The target was endoribonuclease YbeY from an unclassified member of the Parcubacteria group. Its binding site comprised several strands, an adjoining loop and a neighbouring helical surface.

Target sequence: MTAFRNLTKQKPPVLAWQKLKNYVLGGKYELSLVLAGDRLLKNLNKRYRKKNKSADILSFSLSKNQGEIFINLKRCRRDLAFFYIHGLLHLKGLSHGVKMKNKEEAIMKKFGIKNYGK

The binder was a nanobody of 124 residues, numbered here sequentially rather than by an antibody scheme.

Starting sequence: QVQLQESGGGLVQAGGSLRLSCATSTHISSRYVMAWFRQAPGKEREFVAVLLGLFGVTDYANSVKNRFTISRDNAKNTVYLQMNSLKPEDTAVYYCAASRGDISALLPDEYNNWGQGTQVTVSS

Folding the sequences together gives this model.
């Protein structure tokens, strides 16, 4: 189950949120996805000091089958699918590196997702 | 469906404090988005505060940030809005809202469960 909450004034693009989550984390995984702006992401990053690659996204694993992803929609709108996949892989336990990069590309190809940031 | 009942409104002088309560008819799981909205006379309902997610993450409208705090007491099936440093501009009917679905949390039209509202009047 994936719970999607938008805390911004913008509509998110249409994306296969649930299918992507199920592919990466499995159907039993309970995901909370929050789309937010700069203020919330900065406050969470400061308070928890957990290190994702950037302030664009924060992932928190609560248990084996439970986690939460926060994405800065204002900063990440153009590449939202990439950031979501990145967060899912982080929750699966991958760190930044060649392995994560290869899996990101493979998943994006499998789901027909283009990287519009280039 | 969850039933919501607000209480705790009233008249208070500027600079004062009030705590609003929103009693819920059932246990509020992490799948619920709980929010406060307010409506001043002649204006549309506007977002005030939200509580959501597995962490119980909170966010606020800029106009109330650092003055208002949303919180939850699951043992009492109650959501609170603590309002400090009240200003005359905070005068409104305050509504508690809830949704289980995927939503844009700032948009009142996306909530399907509402309380009856409680009046807050801040005198200068």
């Amino acid at each position: 189950m994936t719970a999607f909450r938008n805390l911004t004034k913008q509509k998110p693009p249409v994306l296969a949120w649930q299918k992507l989550k199920n592919y990466v984390l499995g159907g039993k995984y309970e995901l909370s996805l929050v789309l937010a702006g700069d203020r919330l992401l900065k406050n969470l990053n400061k308070r928890y000091r957990k290190k994702n690659k950037s302030a664009d996204i924060l992932s928190f694993s609560l248990s084996k089958n439970q986690g939460e992803i926060f994405i800065n929609l204002k900063r990440c709108r153009r590449d939202l699918a990439f950031f979501y996949i990145h967060g899912l892989l982080h929750l699966k336990g991958l760190s930044h590196g060649v392995k994560m990069k290869n899996k990101e590309e493979a998943i994006m190809k499998k789901f027909g997702i283009k990287n519009y940031g280039k | 469906q969850v039933q919501l009942q607000e209480s705790g409104g009233g008249l208070v002088q500027a600079g004062g404090s009030l705590r609003l309560s929103c009693a819920t008819s059932t246990h509020i799981s992490s799948r619920y988005v709980m929010a406060w909205f307010r409506q001043a006379p002649g204006k549309e309902r506007e977002f005030v505060a939200v509580l959501l997610g597995l962490f119980g993450v909170t966010d606020y409208a800029n106009s109330v940030k650092n003055r208002f705090t949303i919180s939850r007491d699951n043992a009492k099936n109650t959501v609170y809005l603590q309002m400090n440093s009240l200003k005359p501009e905070d005068t409104a009917v305050y509504y508690c809202a809830a949704s289980r679905g995927d939503i844009s949390a700032l948009l009142p039209d996306e909530y399907n469960n509402w309380g009856q509202g409680t009046q807050v009047t801040v005198s200068s």

All structures and binding outcomes described here came from computation, and none was measured.

At the start, the binder's CDR3 lay along the target's first strand, where Ile103 and Ala105 made backbone hydrogen bonds. In CDR2, Leu52, Leu54, Phe55 and Val57 covered a largely hydrophobic surface, while Arg31 in CDR1 formed a salt bridge with target Glu30. Each trial made swaps in the parent, meaning the best binder so far.

Trial 1 put leucine 54 to arginine, phenylalanine 55 to tyrosine and valine 57 to isoleucine on the binder: predicted binding went down against the parent. Between them, these CDR2 residues had covered target Leu40, Phe60, Leu62 and Phe70. The variant could not be placed reliably, but added charge and polarity may have suited that greasy patch poorly.

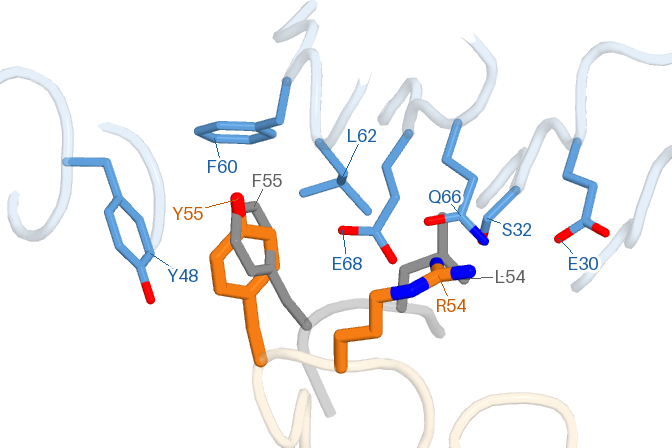
Leucine 54 to arginine and phenylalanine 55 to tyrosine, with old side chains gray, new ones orange, and target residues, including Phe60, Leu62 and Glu68, blue. Here and below, any dashes link polar atoms that lie close in one sampled model; the description keeps to bonds found in a majority of the models.

For the trial 2 variant, with serine 99 to aspartate, aspartate 102 to tyrosine and alanine 105 to serine, computed binding strength shrank sharply. In CDR3, Asp102 had hydrogen-bonded to the backbone of target Phe4, and Ala105 to that of Asn6, whereas Ser99 only grazed Arg5. No dependable structure emerged to separate the three effects.

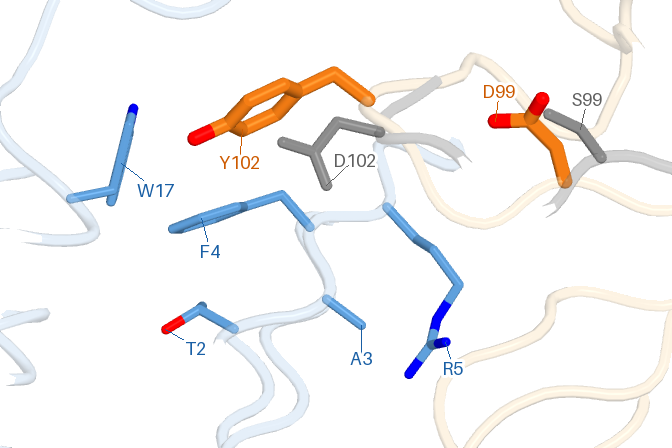
Aspartate 102 to tyrosine and serine 99 to aspartate, near target Phe4 and Arg5.

In trial 3, modeling suggested that, upon swapping serine 99 to glutamate, aspartate 102 to glutamate and alanine 105 to tyrosine, the binder roughly retained its affinity. It sat differently, however. Glu102 bonded to the backbones of target Leu7, Arg39 and Leu40, Tyr105 met target Asn43, and Glu99 found no steady partner. Helix contacts apparently compensated for lost strand contacts, and the parent was kept.

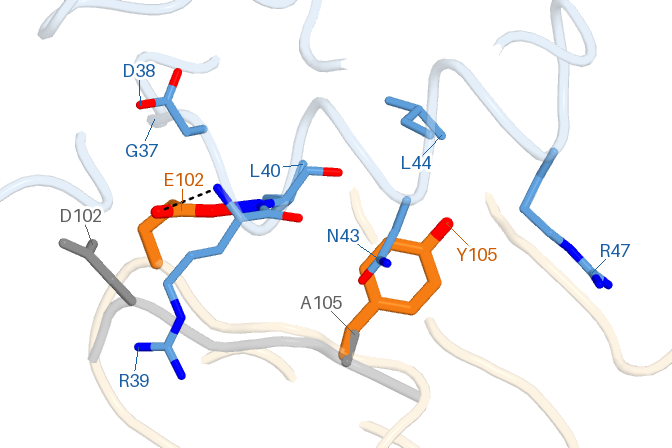
Aspartate 102 to glutamate and alanine 105 to tyrosine, near target Arg39, Leu40 and Asn43, with the old binder overlaid on the new pose.

Trial 4, with glycine 53 to histidine, leucine 54 to asparagine and phenylalanine 55 to tryptophan, was predicted to be a weaker binder than the parent. Leu54 and Phe55 had both rested against target Leu62. The new arrangement was uncertain, though a polar residue between two enlarged neighbours may have disturbed that packing.

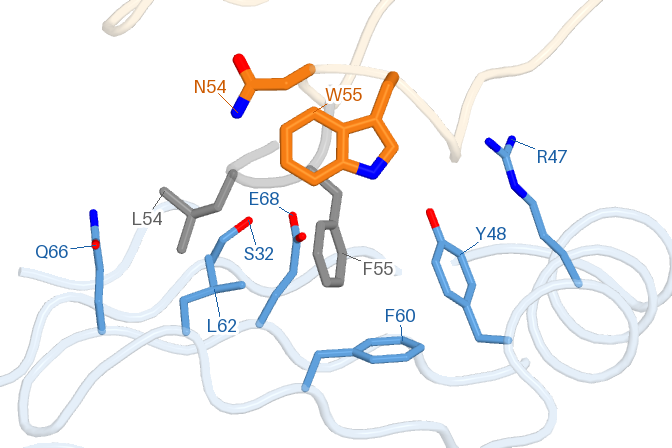
Phenylalanine 55 to tryptophan and leucine 54 to asparagine, overlaid on the parent's pose near target Phe60 and Leu62.

Trial 5 introduced valine 33 to glutamate, leucine 54 to methionine and alanine 105 to serine: predicted binding fell steeply. Val33 in CDR1 had leaned on target Arg5, so glutamate might have offered a salt bridge, but no reliable complex supported this. With all three CDRs altered, no single swap could be blamed.

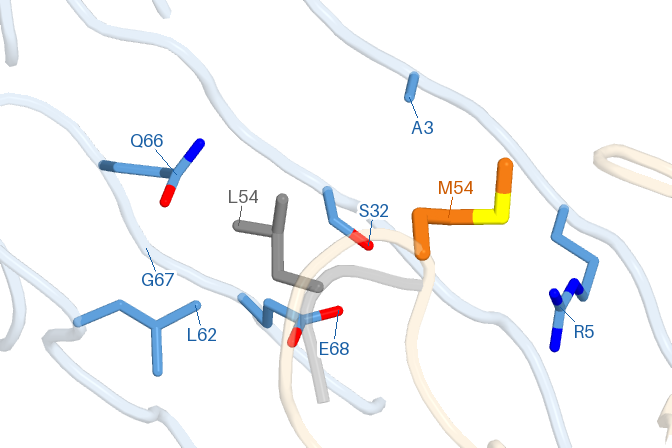
Leucine 54 to methionine, near target Ser32, Leu62 and Glu68.

For the trial 6 variant, with tyrosine 32 to arginine and threonine 58 to aspartate, expected binding strength shrank. Tyr32 in CDR1 had only brushed target Arg5, as had Thr58 in CDR2 target Leu40. Such marginal contacts did not explain the loss, and the variant's position was unresolved.

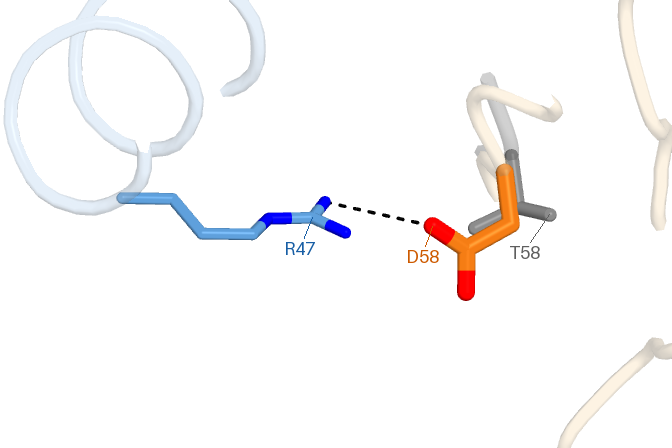
Threonine 58 to aspartate, with target Arg47.

In trial 7, modeling suggested that, upon swapping glycine 101 to glutamate and aspartate 102 to valine, the binder lost much of its affinity. No clear docking emerged. Valine could not supply aspartate's side-chain hydrogen bond to target Phe4, and replacing glycine may also have restricted the shape of CDR3.

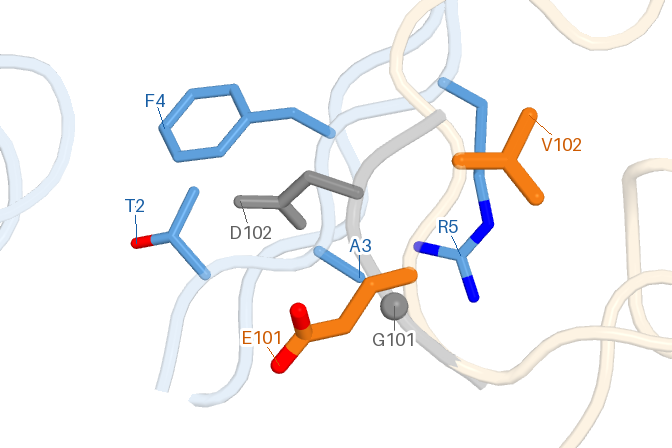
Aspartate 102 to valine and glycine 101 to glutamate, overlaid on the parent's pose near target Phe4 and Arg5.

Trial 8, alanine 105 to histidine alone, gave a far weaker predicted binder with no settled placement. Ala105 had paired with target Asn6 backbone to backbone. Histidine has the same backbone atoms, so its bulkier ring probably hindered the close approach that such pairing requires.

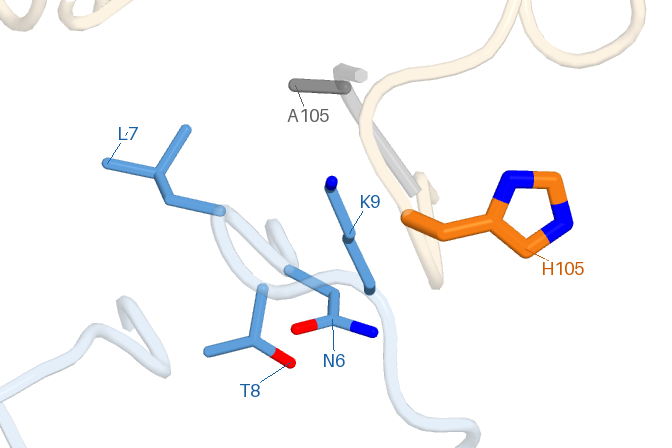
Alanine 105 to histidine, overlaid on the parent's pose near target Asn6 and Leu7.

Trial 9 made the single swap aspartate 102 to isoleucine: computed binding dropped far below the parent's. Asp102 had both touched target Phe4 and bonded to its backbone. Although the new contacts were unknown, isoleucine's side chain could offer only packing, which suggested that the hydrogen bond mattered.

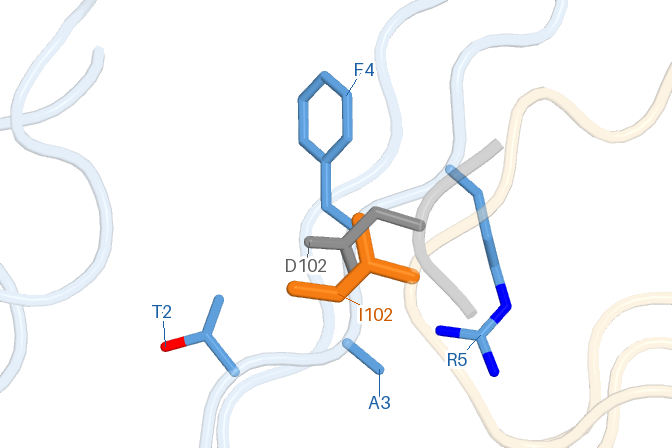
Aspartate 102 to isoleucine, near target Ala3, Phe4 and Arg5.

For the trial 10 variant, with glycine 101 to isoleucine and isoleucine 103 to glutamate, predicted binding strength diminished. The backbone of Ile103 had bonded to target Phe4 and Asn6. Glutamate favors strand geometry less than isoleucine does, and losing glycine may have strained the loop, but the model was too uncertain to confirm either idea.

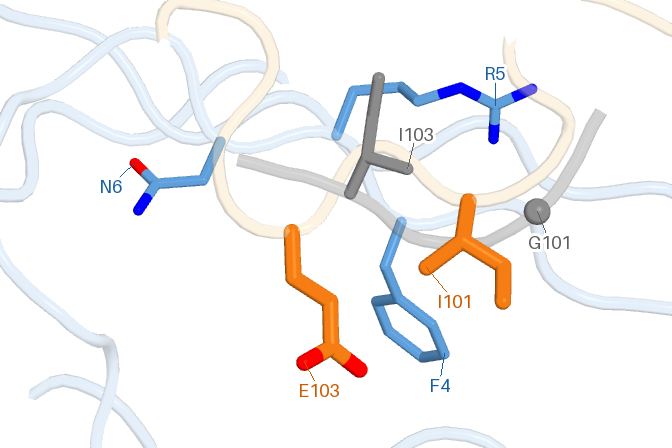
Isoleucine 103 to glutamate and glycine 101 to isoleucine, overlaid on the parent's pose near target Phe4, Arg5 and Asn6.

In trial 11, modeling suggested that, upon swapping leucine 52 to phenylalanine, phenylalanine 55 to leucine and aspartate 102 to alanine, the binder lost a great deal of affinity. It had no trustworthy placement. Alanine removed the side chain that bonded to target Phe4, while a ring at position 52 may have crowded target Arg5, Leu7 and Val34.

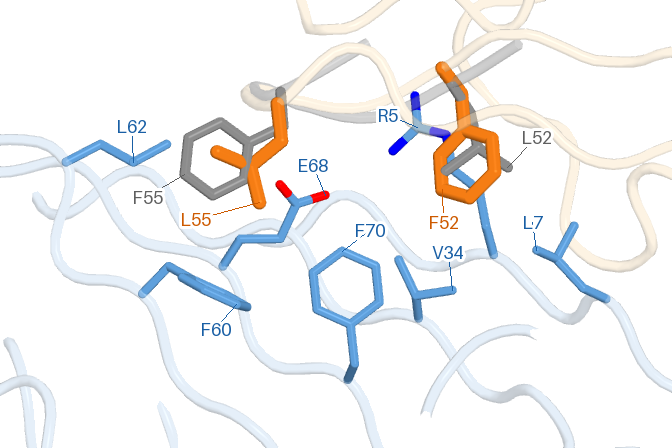
Phenylalanine 55 to leucine and leucine 52 to phenylalanine, near target Leu7, Val34 and Phe60.

Trial 12, with leucine 52 to arginine and glycine 101 to asparagine, was a much weaker binder in the predictions, and its contacts could not be assigned. In the parent's arrangement, arginine would have brought positive charge beside target Arg5 and hydrophobic Leu7, a plausible penalty, though the glycine swap may have contributed.

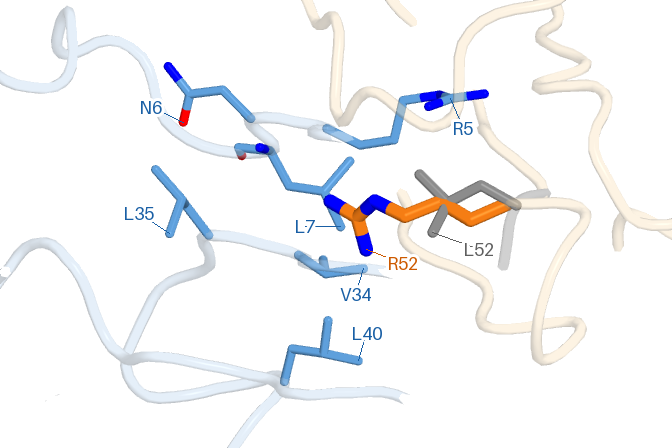
Leucine 52 to arginine, overlaid on the parent's pose near target Arg5, Leu7 and Val34.

Trial 13 made the swap leucine 54 to methionine by itself: predicted binding went up, and this variant became the parent. Met54 kept the backbone hydrogen bond to target Glu68 and lay against Leu62 and Gln66. It gained no partners, so contacts alone did not explain the improvement; perhaps its flexible, unbranched chain fitted with less strain. The loss in trial 5 therefore probably involved the accompanying swaps.

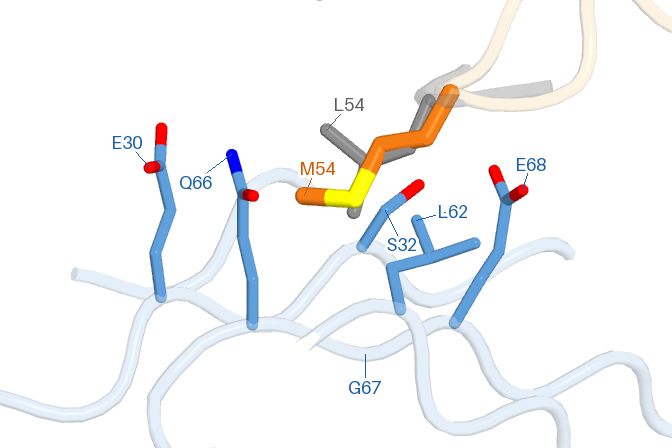
Leucine 54 to methionine, near target Leu62, Gln66 and Glu68.

For the trial 14 variant, with aspartate 102 to glycine and alanine 105 to tryptophan, computed binding strength shrank greatly relative to the new parent. No convincing complex formed. As trials 8 and 9 had suggested, removing the carboxylate beside target Phe4 and adding bulk beside Asn6 probably undermined the strand pairing.

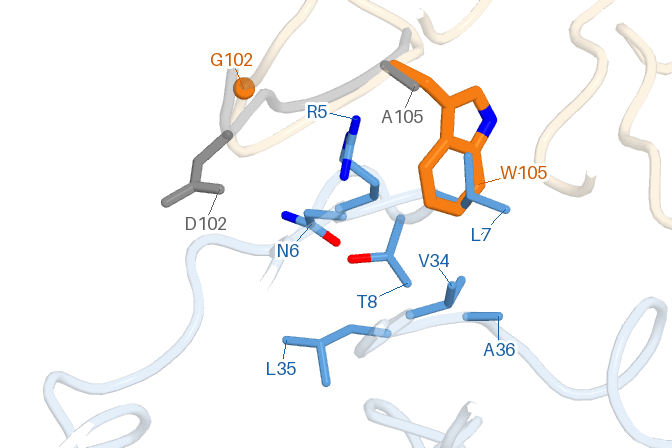
Alanine 105 to tryptophan and aspartate 102 to glycine, overlaid on the parent's pose near target Arg5, Asn6 and Leu7.

In trial 15, modeling suggested that, upon swapping leucine 52 to isoleucine, phenylalanine 55 to tyrosine and leucine 106 to asparagine, the binder lost affinity. Its pose also changed. Ile52 moved to target Leu40, Leu44 and Phe70, while Tyr55 left target Tyr48 and Phe60 for more polar neighbours, including Glu30 and Ser32. Asn106 lacked leucine's hold on the target loop from Leu7 to Lys9, another possible cost.

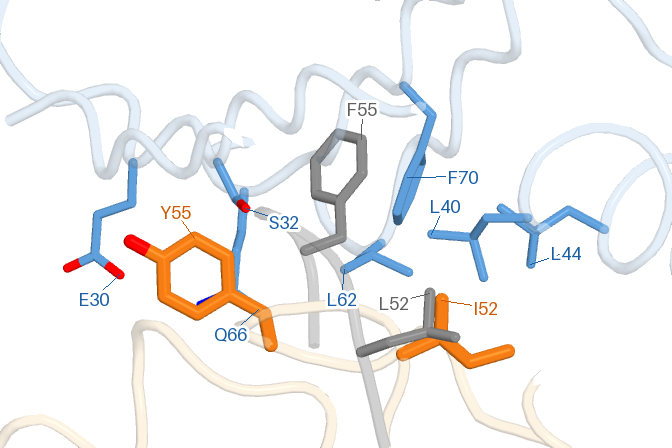
Phenylalanine 55 to tyrosine and leucine 52 to isoleucine, near target Glu30, Leu40 and Phe70, with the old binder overlaid on the new pose.

Trial 16, with phenylalanine 55 to leucine and glutamate 110 to serine, gave a stronger predicted binder, and both swaps were carried forward. Phe55 had touched target Tyr48, Phe60 and Leu62; Leu55 nestled against Phe60 and Phe70 and bonded through its backbone to Glu68. The smaller hydrophobe may have let CDR2 settle closer. Position 110 in CDR3 had no lasting target contact before or after, although an indirect contribution remained possible.

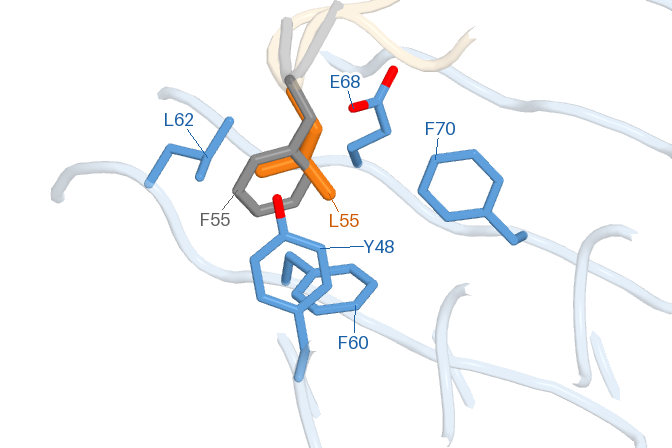
Phenylalanine 55 to leucine, near target Phe60, Glu68 and Phe70.

Trial 17 introduced valine 33 to threonine, leucine 52 to alanine and serine 104 to glutamine: predicted binding rose, and all three were kept. Thr33 replaced simple packing against target Arg5 with a hydrogen bond. The longer Gln104 bonded to and lay against target Asn6, which serine had scarcely reached in the parent. Ala52 surrendered most of leucine's contacts, yet binder Ser30, Val50 and Val57 newly engaged target Arg5, Leu7 and Leu44, respectively, while Met54 drew away from target Gln66 and Gly67. Less bulk may have allowed this resettling, but no swap was tested alone.

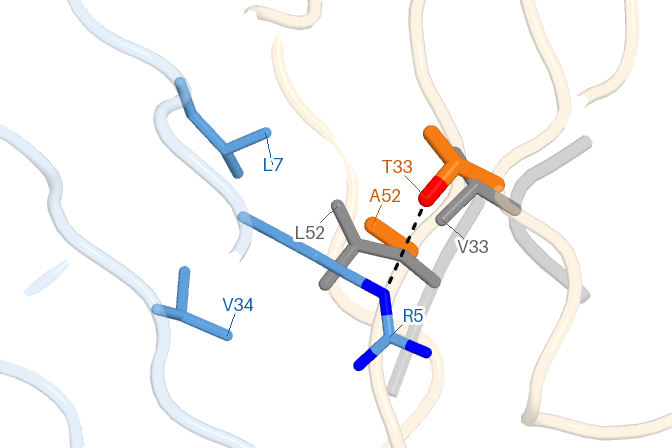
Leucine 52 to alanine and valine 33 to threonine, near target Arg5, Leu7 and Val34.

This design was the best overall and was predicted to bind far better than the start. It carried Thr33, Ala52, Met54, Leu55, Gln104 and Ser110.

Final sequence: QVQLQESGGGLVQAGGSLRLSCATSTHISSRYTMAWFRQAPGKEREFVAVLAGMLGVTDYANSVKNRFTISRDNAKNTVYLQMNSLKPEDTAVYYCAASRGDIQALLPDSYNNWGQGTQVTVSS

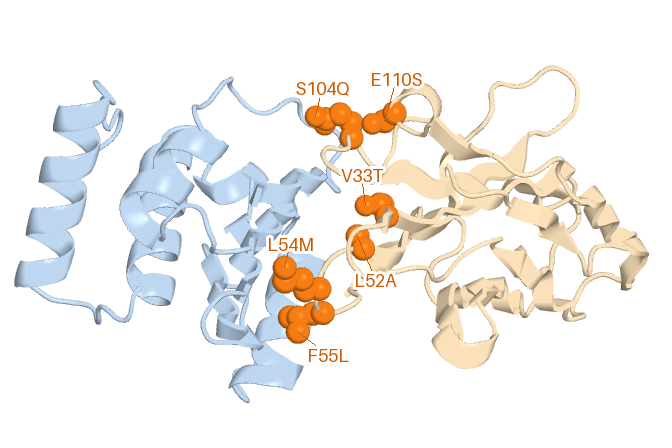
The final complex, with the target pale blue, the binder pale orange and side chains that differ from the start as orange spheres.

Against this target, the predictions favored a CDR3 whose backbone paired with target Phe4 and Asn6, with aspartate at 102, isoleucine at 103, a small alanine at 105 and leucine at 106 against the adjoining loop. They favored nonaromatic hydrophobes at binder positions 54, 55 and 57, with the clearest evidence for methionine at 54. Hydrogen-bonding side chains at 33 and 104, facing target Arg5 and Asn6, did well in combination with a small residue at 52. The main changes to avoid in this pose were losing the carboxylate at 102 and enlarging 105. On the weaker evidence of combined swaps, the predictions also discouraged replacing Gly101, adding bulk or charge at 52, and making 54 or 55 more polar.